# Mutating a minibinder against a DUF4254 domain-containing protein

The target was a DUF4254 domain-containing protein from Cyanophyceae, possibly one domain of a longer chain. Its site was almost entirely helical, and the binder was an 88-residue miniprotein. All structures and effects described here came from computation, not experiment.

Target sequence: MAQLPEETITTVLNLQRRLLTIIHEATATGYNIVERYGETEVTVSDLAQLDNVQERADTYHSRFYNLLRRIAESQPIAETAMIDLLLLSIAEAQATVEALEASIRETKRDWNLL

Starting binder: DAFDALVEEYGLSEEERAQLALARHLYFIYNPGATEEDEAYIDFARKYILVMRHIDEDPSIVDRYAAELSPRNAKLFRILVANLEASR

Predicted structure:
Amino acid sequence: MAQLPEETITTVLNLQRRLLTIIHEATATGYNIVERYGETEVTVSDLAQLDNVQERADTYHSRFYNLLRRIAESQPIAETAMIDLLLLSIAEAQATVEALEASIRETKRDWNLL
Amino acid sequence: DAFDALVEEYGLSEEERAQLALARHLYFIYNPGATEEDEAYIDFARKYILVMRHIDEDPSIVDRYAAELSPRNAKLFRILVANLEASR
């Protein structure tokens, strides 16, 4: 997109890749917990946490899709507010992705699903 | 719908309607799951309209209104106000 630096586009696409991986890993971990241990009083809290991880990752993935698409279709140029919201969202997502990845790793460790 | 109600209530010009439409669009991108009936959205939208109308006479309303919003919505509010000032 001519309105965005190439570095910014690459950063967003890399974040979207990580977010999709998070959605997959959260879903797979939840499936494996239920398959091996069932949905019980001892598993239900971590299953709910994995659902939250998935929802948060989906939120950022959808936001990046919507903002990039809207910026790309804007004429004559994108509103600066769209660009500024994208930049804010990159900063928020970079911090959040690290936390979500760590949460999944910790849950896998807790349930011996390495 | 809430957009049309606000347009009618304030008698928004075509320029003001375009700015409110942008604000609405970004609000729901930034706040997925919100609806146009949410008091938080309506309060945000009213404050933005009043900024459009009064920022030249009283620039301090930006900080006052931002302080009345959640920290999250205050960030978006300031992005929109900066965009508004650049477009004028």

The site ran from target Thr59 to Arg70 and from Glu79 to Glu92, and the binder faced it with helices 2 and 5. Every mutation was in the binder, and each variant was built on and compared with the working design, the best so far.

## Leucine 22 to tyrosine, histidine 25 to valine

Leu22 lay against target Glu79, and His25 against target Arg70. With both mutations, predicted affinity fell sharply. No reliable pose emerged; a bulkier ring at 22 or a short nonpolar group beside the arginine may have fitted poorly.

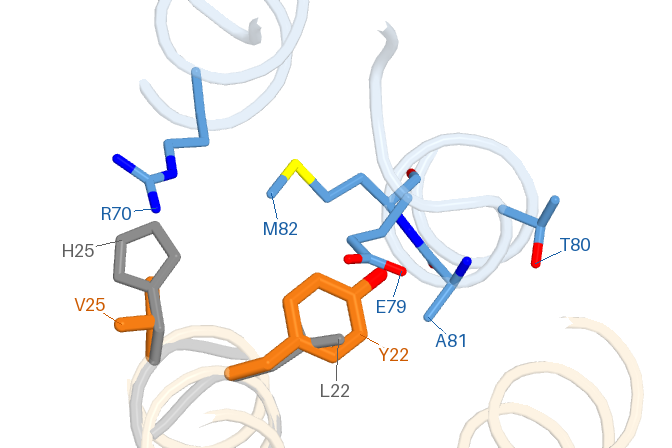
Leucine 22 to tyrosine and histidine 25 to valine, overlaid on the earlier pose near target Arg70 and Glu79 to Met82, with old side chains gray, new ones orange and target residues blue. Each close-up shows one of several predicted models, with close polar atoms joined by dashes; the text counts only contacts that most of the models share.

## Proline 32 to serine, lysine 75 to tyrosine

Pro32 grazed target Thr59, and Lys75 rested on target Leu88. Computed affinity after these mutations was reduced. Both contacts persisted and binder Arg72 gained a salt bridge to target Glu92, so the contacts left the decline unexplained.

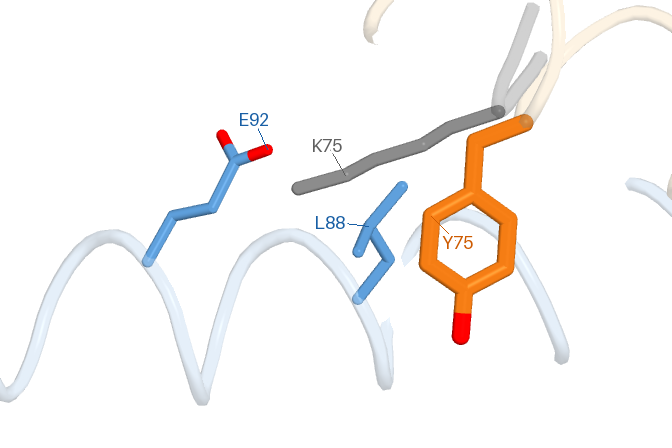
Lysine 75 to tyrosine, with target Leu88 and Glu92.

## Tyrosine 30 to asparagine, lysine 75 to tryptophan

Tyr30 packed against target Arg63, Leu85, Leu88 and Glu92, hydrogen bonding to the last, while Lys75 met target Leu88. This pair was predicted to reduce affinity greatly. The binder's placement became uncertain, perhaps because asparagine could not fill the ring's space or tryptophan crowded its surroundings.

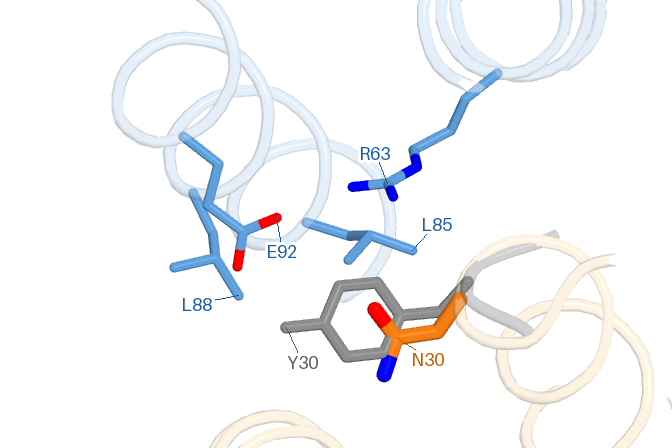
Tyrosine 30 to asparagine, overlaid on the earlier pose with target Arg63, Leu85, Leu88 and Glu92.

## Glycine 11 to aspartate, alanine 21 to glutamate

Neither Gly11, in a loop, nor Ala21, in helix 2, touched the target consistently. With these mutations, predicted affinity rose, and the variant became the working design. The new residues also lacked steady contacts, so any benefit was presumably indirect, perhaps through overall charge.

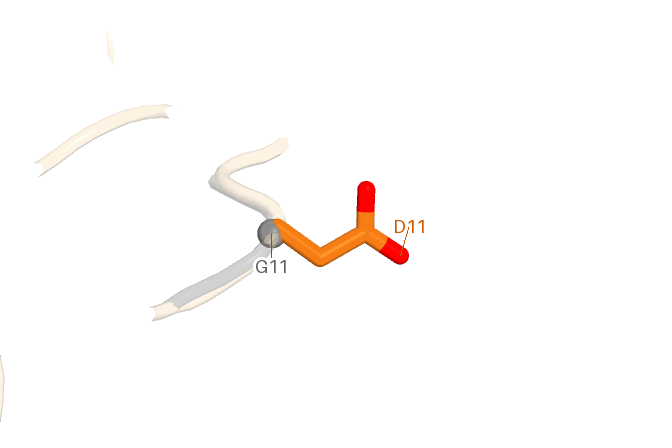
Glycine 11 to aspartate, with no target residue close enough to draw.

## Tyrosine 30 to isoleucine, leucine 80 to lysine

Tyr30 spanned target Arg63, Leu85 and Leu88 and hydrogen bonded to Glu92; binder Leu80 only brushed target Ala81. Modelled affinity afterwards was much reduced. Lys80 still brushed Ala81, but Ile30 reached only target Arg63 and Leu85, and neighboring contacts shifted. Losing the ring's reach and hydroxyl was the likelier cause.

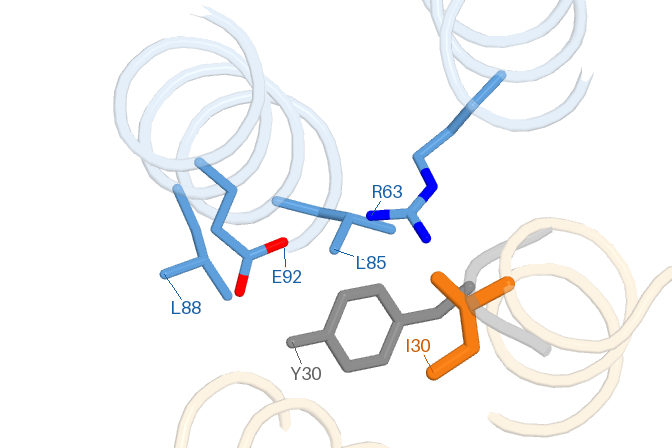
Tyrosine 30 to isoleucine, with target Arg63, Leu85, Leu88 and Glu92.

## Leucine 22 to arginine, tyrosine 30 to phenylalanine

Leu22 contacted target Glu79, and Tyr30 donated its hydrogen bond to target Glu92. The combination was predicted to weaken binding severely. No dependable pose remained. Phenylalanine lacked the hydroxyl for that bond, but the long, charged arginine could also have been responsible.

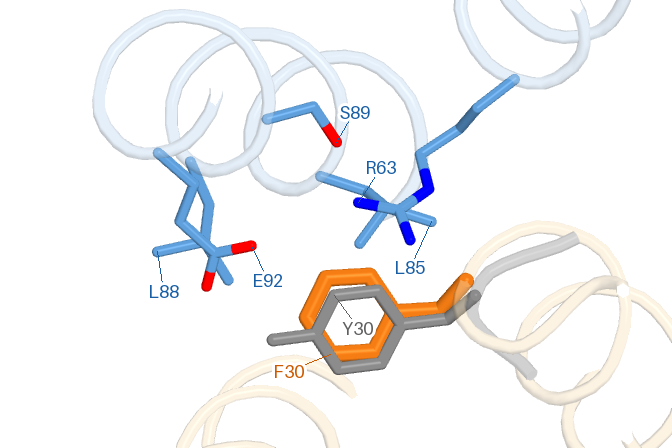
Tyrosine 30 to phenylalanine, with target Arg63, Leu85, Leu88, Ser89 and Glu92.

## Histidine 25 to glutamate, asparagine 83 to aspartate

His25 hydrogen bonded to target Arg70, and Asn83 to target Glu79 and the backbone of Thr80 and Ala81. With these mutations, computed affinity rose, and both were carried forward. Glu25 formed a salt bridge with target Arg70, a plausible source of the gain. Asp83 kept the backbone bonds but placed a like charge near target Glu79, so its own contribution was unclear.

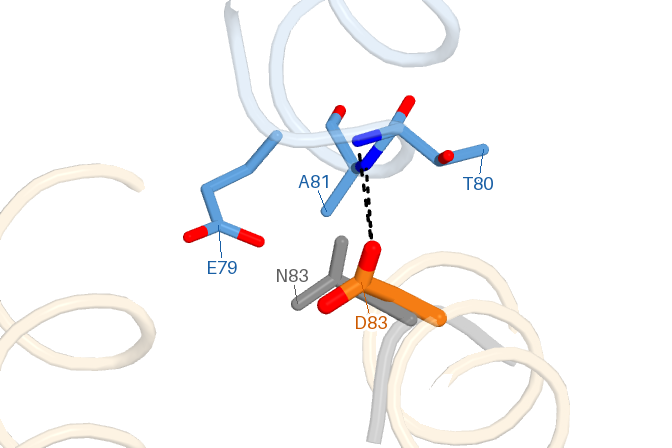
Asparagine 83 to aspartate, with target Glu79, Thr80 and Ala81.

## Lysine 75 to proline, glutamate 85 to arginine

Lys75 leaned on target Leu88, whereas binder Glu85 had no stable partner on the target. Predicted affinity after the pair was far lower. Pro75 touched target Ala81 instead, and Arg85 made no lasting contact. Proline lacks a backbone amide hydrogen and may have distorted helix 5.

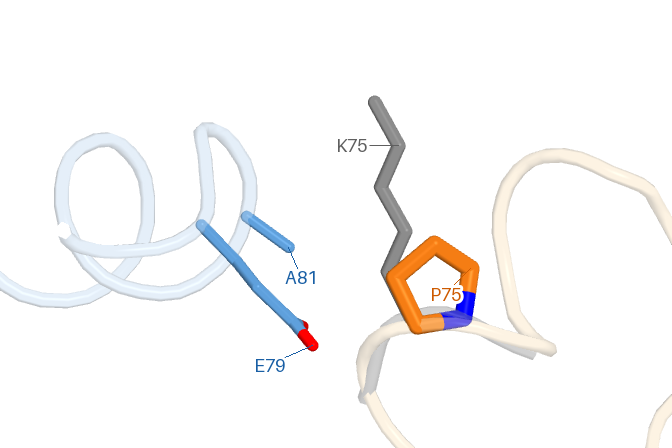
Lysine 75 to proline, with the old binder overlaid on the new pose near target Glu79 and Ala81.

## Lysine 75 to arginine, leucine 76 to arginine

Lys75 and Leu76 covered target Leu88 and Leu85, respectively. The two arginines were expected to cut affinity drastically. The complex could not be modelled with confidence. Position 76 was the stronger suspect, since a charge there replaced a leucine-to-leucine contact.

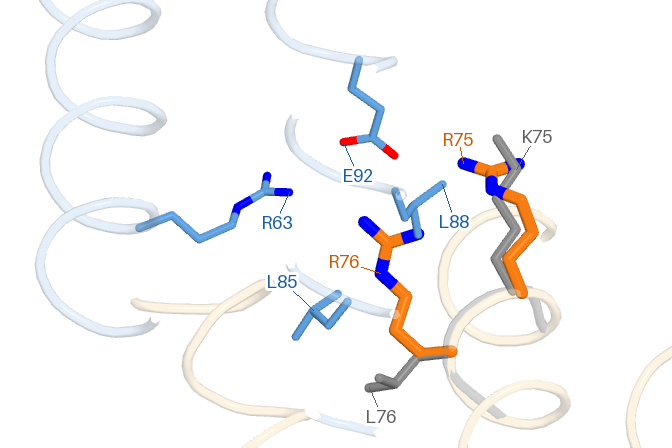
Lysine 75 and leucine 76 to arginine, overlaid on the earlier pose with target Arg63, Leu85, Leu88 and Glu92.

## Glutamate 25 to aspartate, tyrosine 30 to arginine

Glu25 paired with target Arg70, and Tyr30 lay between target Arg63 and Glu92. With both replaced, predicted affinity dropped steeply. No convincing arrangement was found. The shorter aspartate may have struggled to reach its partner, and Arg30 may have been repelled by target Arg63.

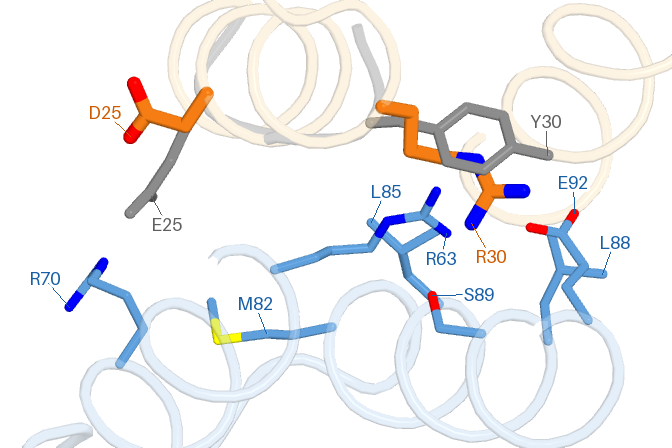
Glutamate 25 to aspartate and tyrosine 30 to arginine, overlaid on the earlier pose with target residues including Arg63, Arg70 and Glu92.

## Isoleucine 79 to lysine, aspartate 83 to valine

Binder Ile79 packed against target Ala81, Asp84 and Leu88, and Asp83 bonded to the backbone of target Thr80 and Ala81. Computed affinity afterwards was greatly reduced. The pose was left uncertain, possibly because lysine brought charge into a largely nonpolar contact while valine's side chain could not hydrogen bond.

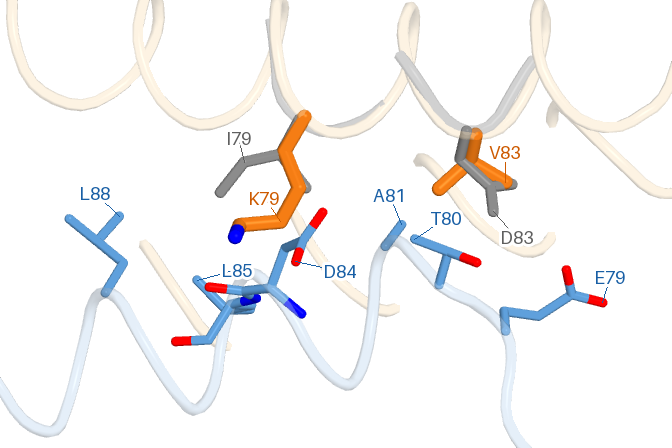
Isoleucine 79 to lysine and aspartate 83 to valine, overlaid on the earlier pose with target Glu79 to Ala81, Asp84, Leu85 and Leu88.

## Glutamate 25 to glutamine, leucine 26 to isoleucine, tyrosine 30 to histidine

Glu25 bridged to target Arg70, Leu26 sat on target Ala81, Met82 and Leu85, and Tyr30 reached target Glu92. The trio was predicted to reduce affinity. The binder adopted a different pose: Gln25 met target Leu88, Ile26 met target Asp84, Leu85 and Leu88, and His30 hydrogen bonded to target Asp84. Removing two polar anchors together may have allowed the move.

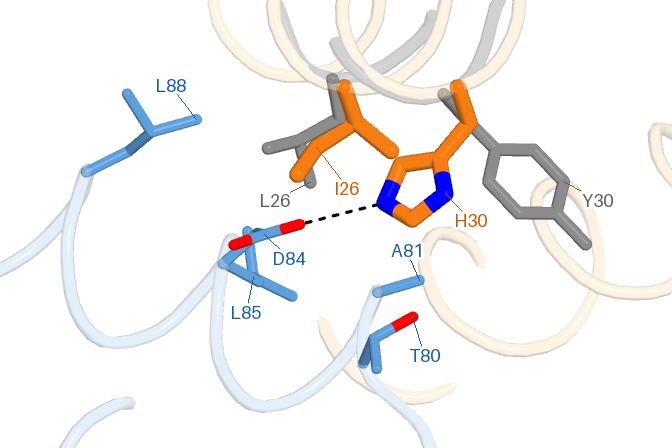
Leucine 26 to isoleucine and tyrosine 30 to histidine, with the old binder overlaid on the new pose near target Thr80, Ala81, Asp84, Leu85 and Leu88.

## Serine 13 to aspartate, proline 71 to aspartate, arginine 72 to glutamate

Ser13 and Pro71 made no steady target contact, and Arg72 sat near the like-charged target Arg63. With these mutations, modelled affinity rose, giving a new working design. Glu72 formed a salt bridge with target Arg63, though it also lay near target Glu92, while neither aspartate engaged the target. Binder Tyr30 gained a backbone hydrogen bond involving target Arg63, and Pro32 settled onto target Thr59. Turning repulsion into attraction probably helped, although no variant isolated it.

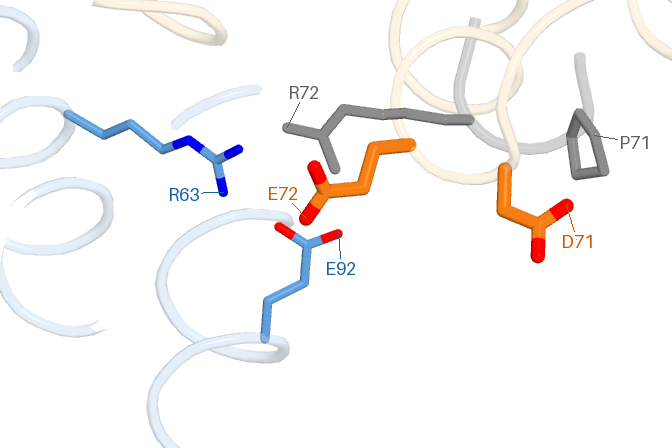
Proline 71 to aspartate and arginine 72 to glutamate, with target Arg63 and Glu92.

## Alanine 34 to glutamate, valine 62 to isoleucine

Binder Ala34, in a loop, and Val62, in helix 4, had no regular contact with the target. Predicted affinity afterwards was essentially unchanged, and the mutations were not kept. Neither replacement engaged the target, and the result suggested that extra negative charge did not help everywhere.

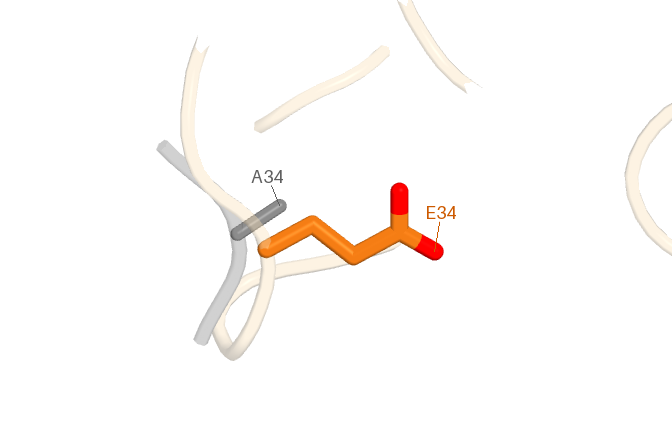
Alanine 34 to glutamate, with no target residue within drawing range.

## Isoleucine 29 to valine, tyrosine 30 to glutamate

Ile29 touched target Asn66 and Leu67, beside Tyr30's contacts with target Arg63, Leu85, Leu88 and Glu92. The pair was predicted to lower affinity substantially. Val29 kept its partners and added target Arg70, but Glu30 merely skimmed target Arg63 and Leu85. The lost aromatic packing probably mattered most.

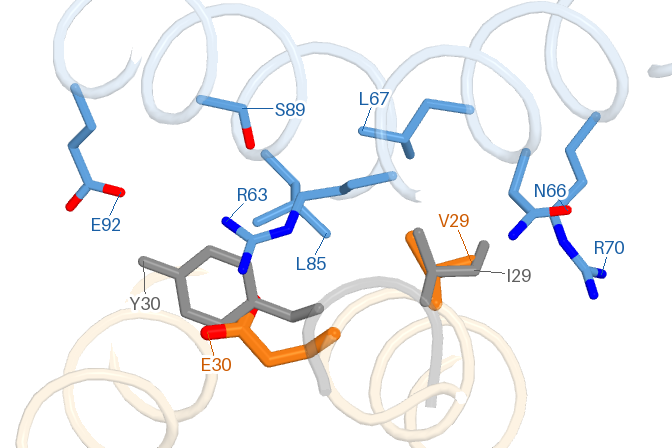
Isoleucine 29 to valine and tyrosine 30 to glutamate, with target residues including Arg63, Asn66, Leu67, Leu85 and Glu92.

## Tyrosine 30 to phenylalanine, isoleucine 79 to valine

Tyr30 bonded to target Glu92, and binder Ile79 contacted target Ala81, Asp84, Leu85 and Leu88. With both trimmed, computed affinity fell. Phe30 lost target Glu92 but kept its other contacts, and Val79 lost both leucines. Either loss could explain the decline. Phenylalanine was compatible with the pose here, hinting that Arg22 had contributed to the earlier, larger drop.

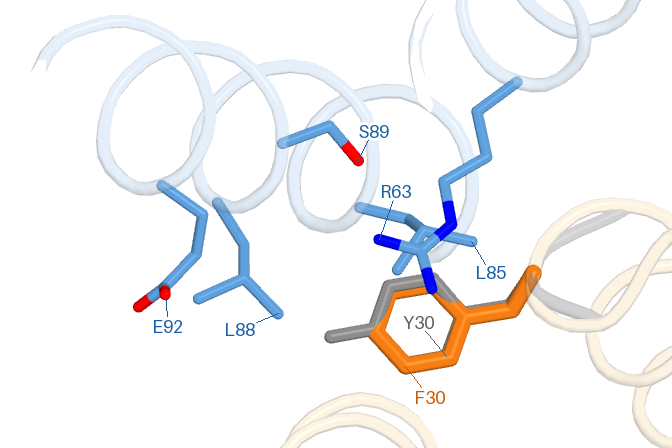
Tyrosine 30 to phenylalanine, with target Arg63, Leu85, Leu88, Ser89 and Glu92.

## Leucine 26 to phenylalanine, isoleucine 79 to arginine, aspartate 83 to tyrosine

Leu26 covered target Ala81, Met82 and Leu85, binder Ile79 reached from target Ala81 to Leu88, and Asp83 rested on target Ala81. Expected affinity afterwards was far lower. Phe26 kept the same partners and Tyr83 hydrogen bonded to target Asp84 and the Thr80 backbone, but Arg79 scarcely reached target Leu88. Lost packing at 79 was a likely cause, consistent with the lysine and valine variants.

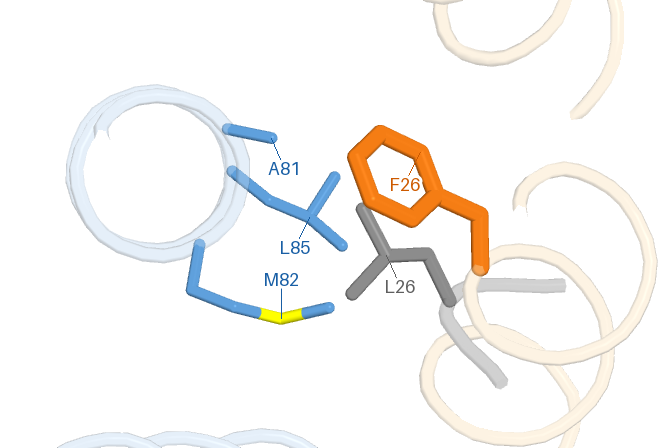
Leucine 26 to phenylalanine, with target Ala81, Met82 and Leu85.

## The resulting design and the target's preferences

The best design carried Asp11, Asp13, Glu21, Glu25, Asp71, Glu72 and Asp83. It was predicted to bind far better than the start, with a confidently modelled interface.

Final binder: DAFDALVEEYDLDEEERAQLELARELYFIYNPGATEEDEAYIDFARKYILVMRHIDEDPSIVDRYAAELSDENAKLFRILVADLEASR

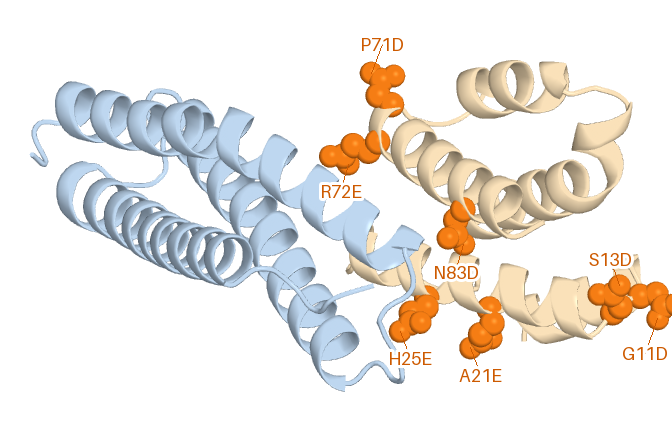
The final complex, with the target pale blue, the binder pale orange and side chains differing from the start as orange spheres.

The predictions favored a nonpolar center, with binder Leu26, Leu76 and Ile79 covering the patch around target Ala81, Met82, Leu85 and Leu88. Position 30 appeared to need tyrosine, whose ring packed while its hydroxyl reached target Glu92; every variant replacing it fared worse.

At the rim, the models favored glutamates at binder positions 25 and 72, opposite target Arg70 and Arg63. Binder Lys75 packed against target Leu88 and finally paired with Glu92, Leu22 and Asp83 sat by target Glu79, and Ile29 met target Asn66 and Leu67.

The predictions argued against positive charge at binder positions 76 and 79, a smaller side chain at 79, proline or aromatics at 75, and bulkier residues at 22. Because mutations always came in groups, each single-position preference remained an inference.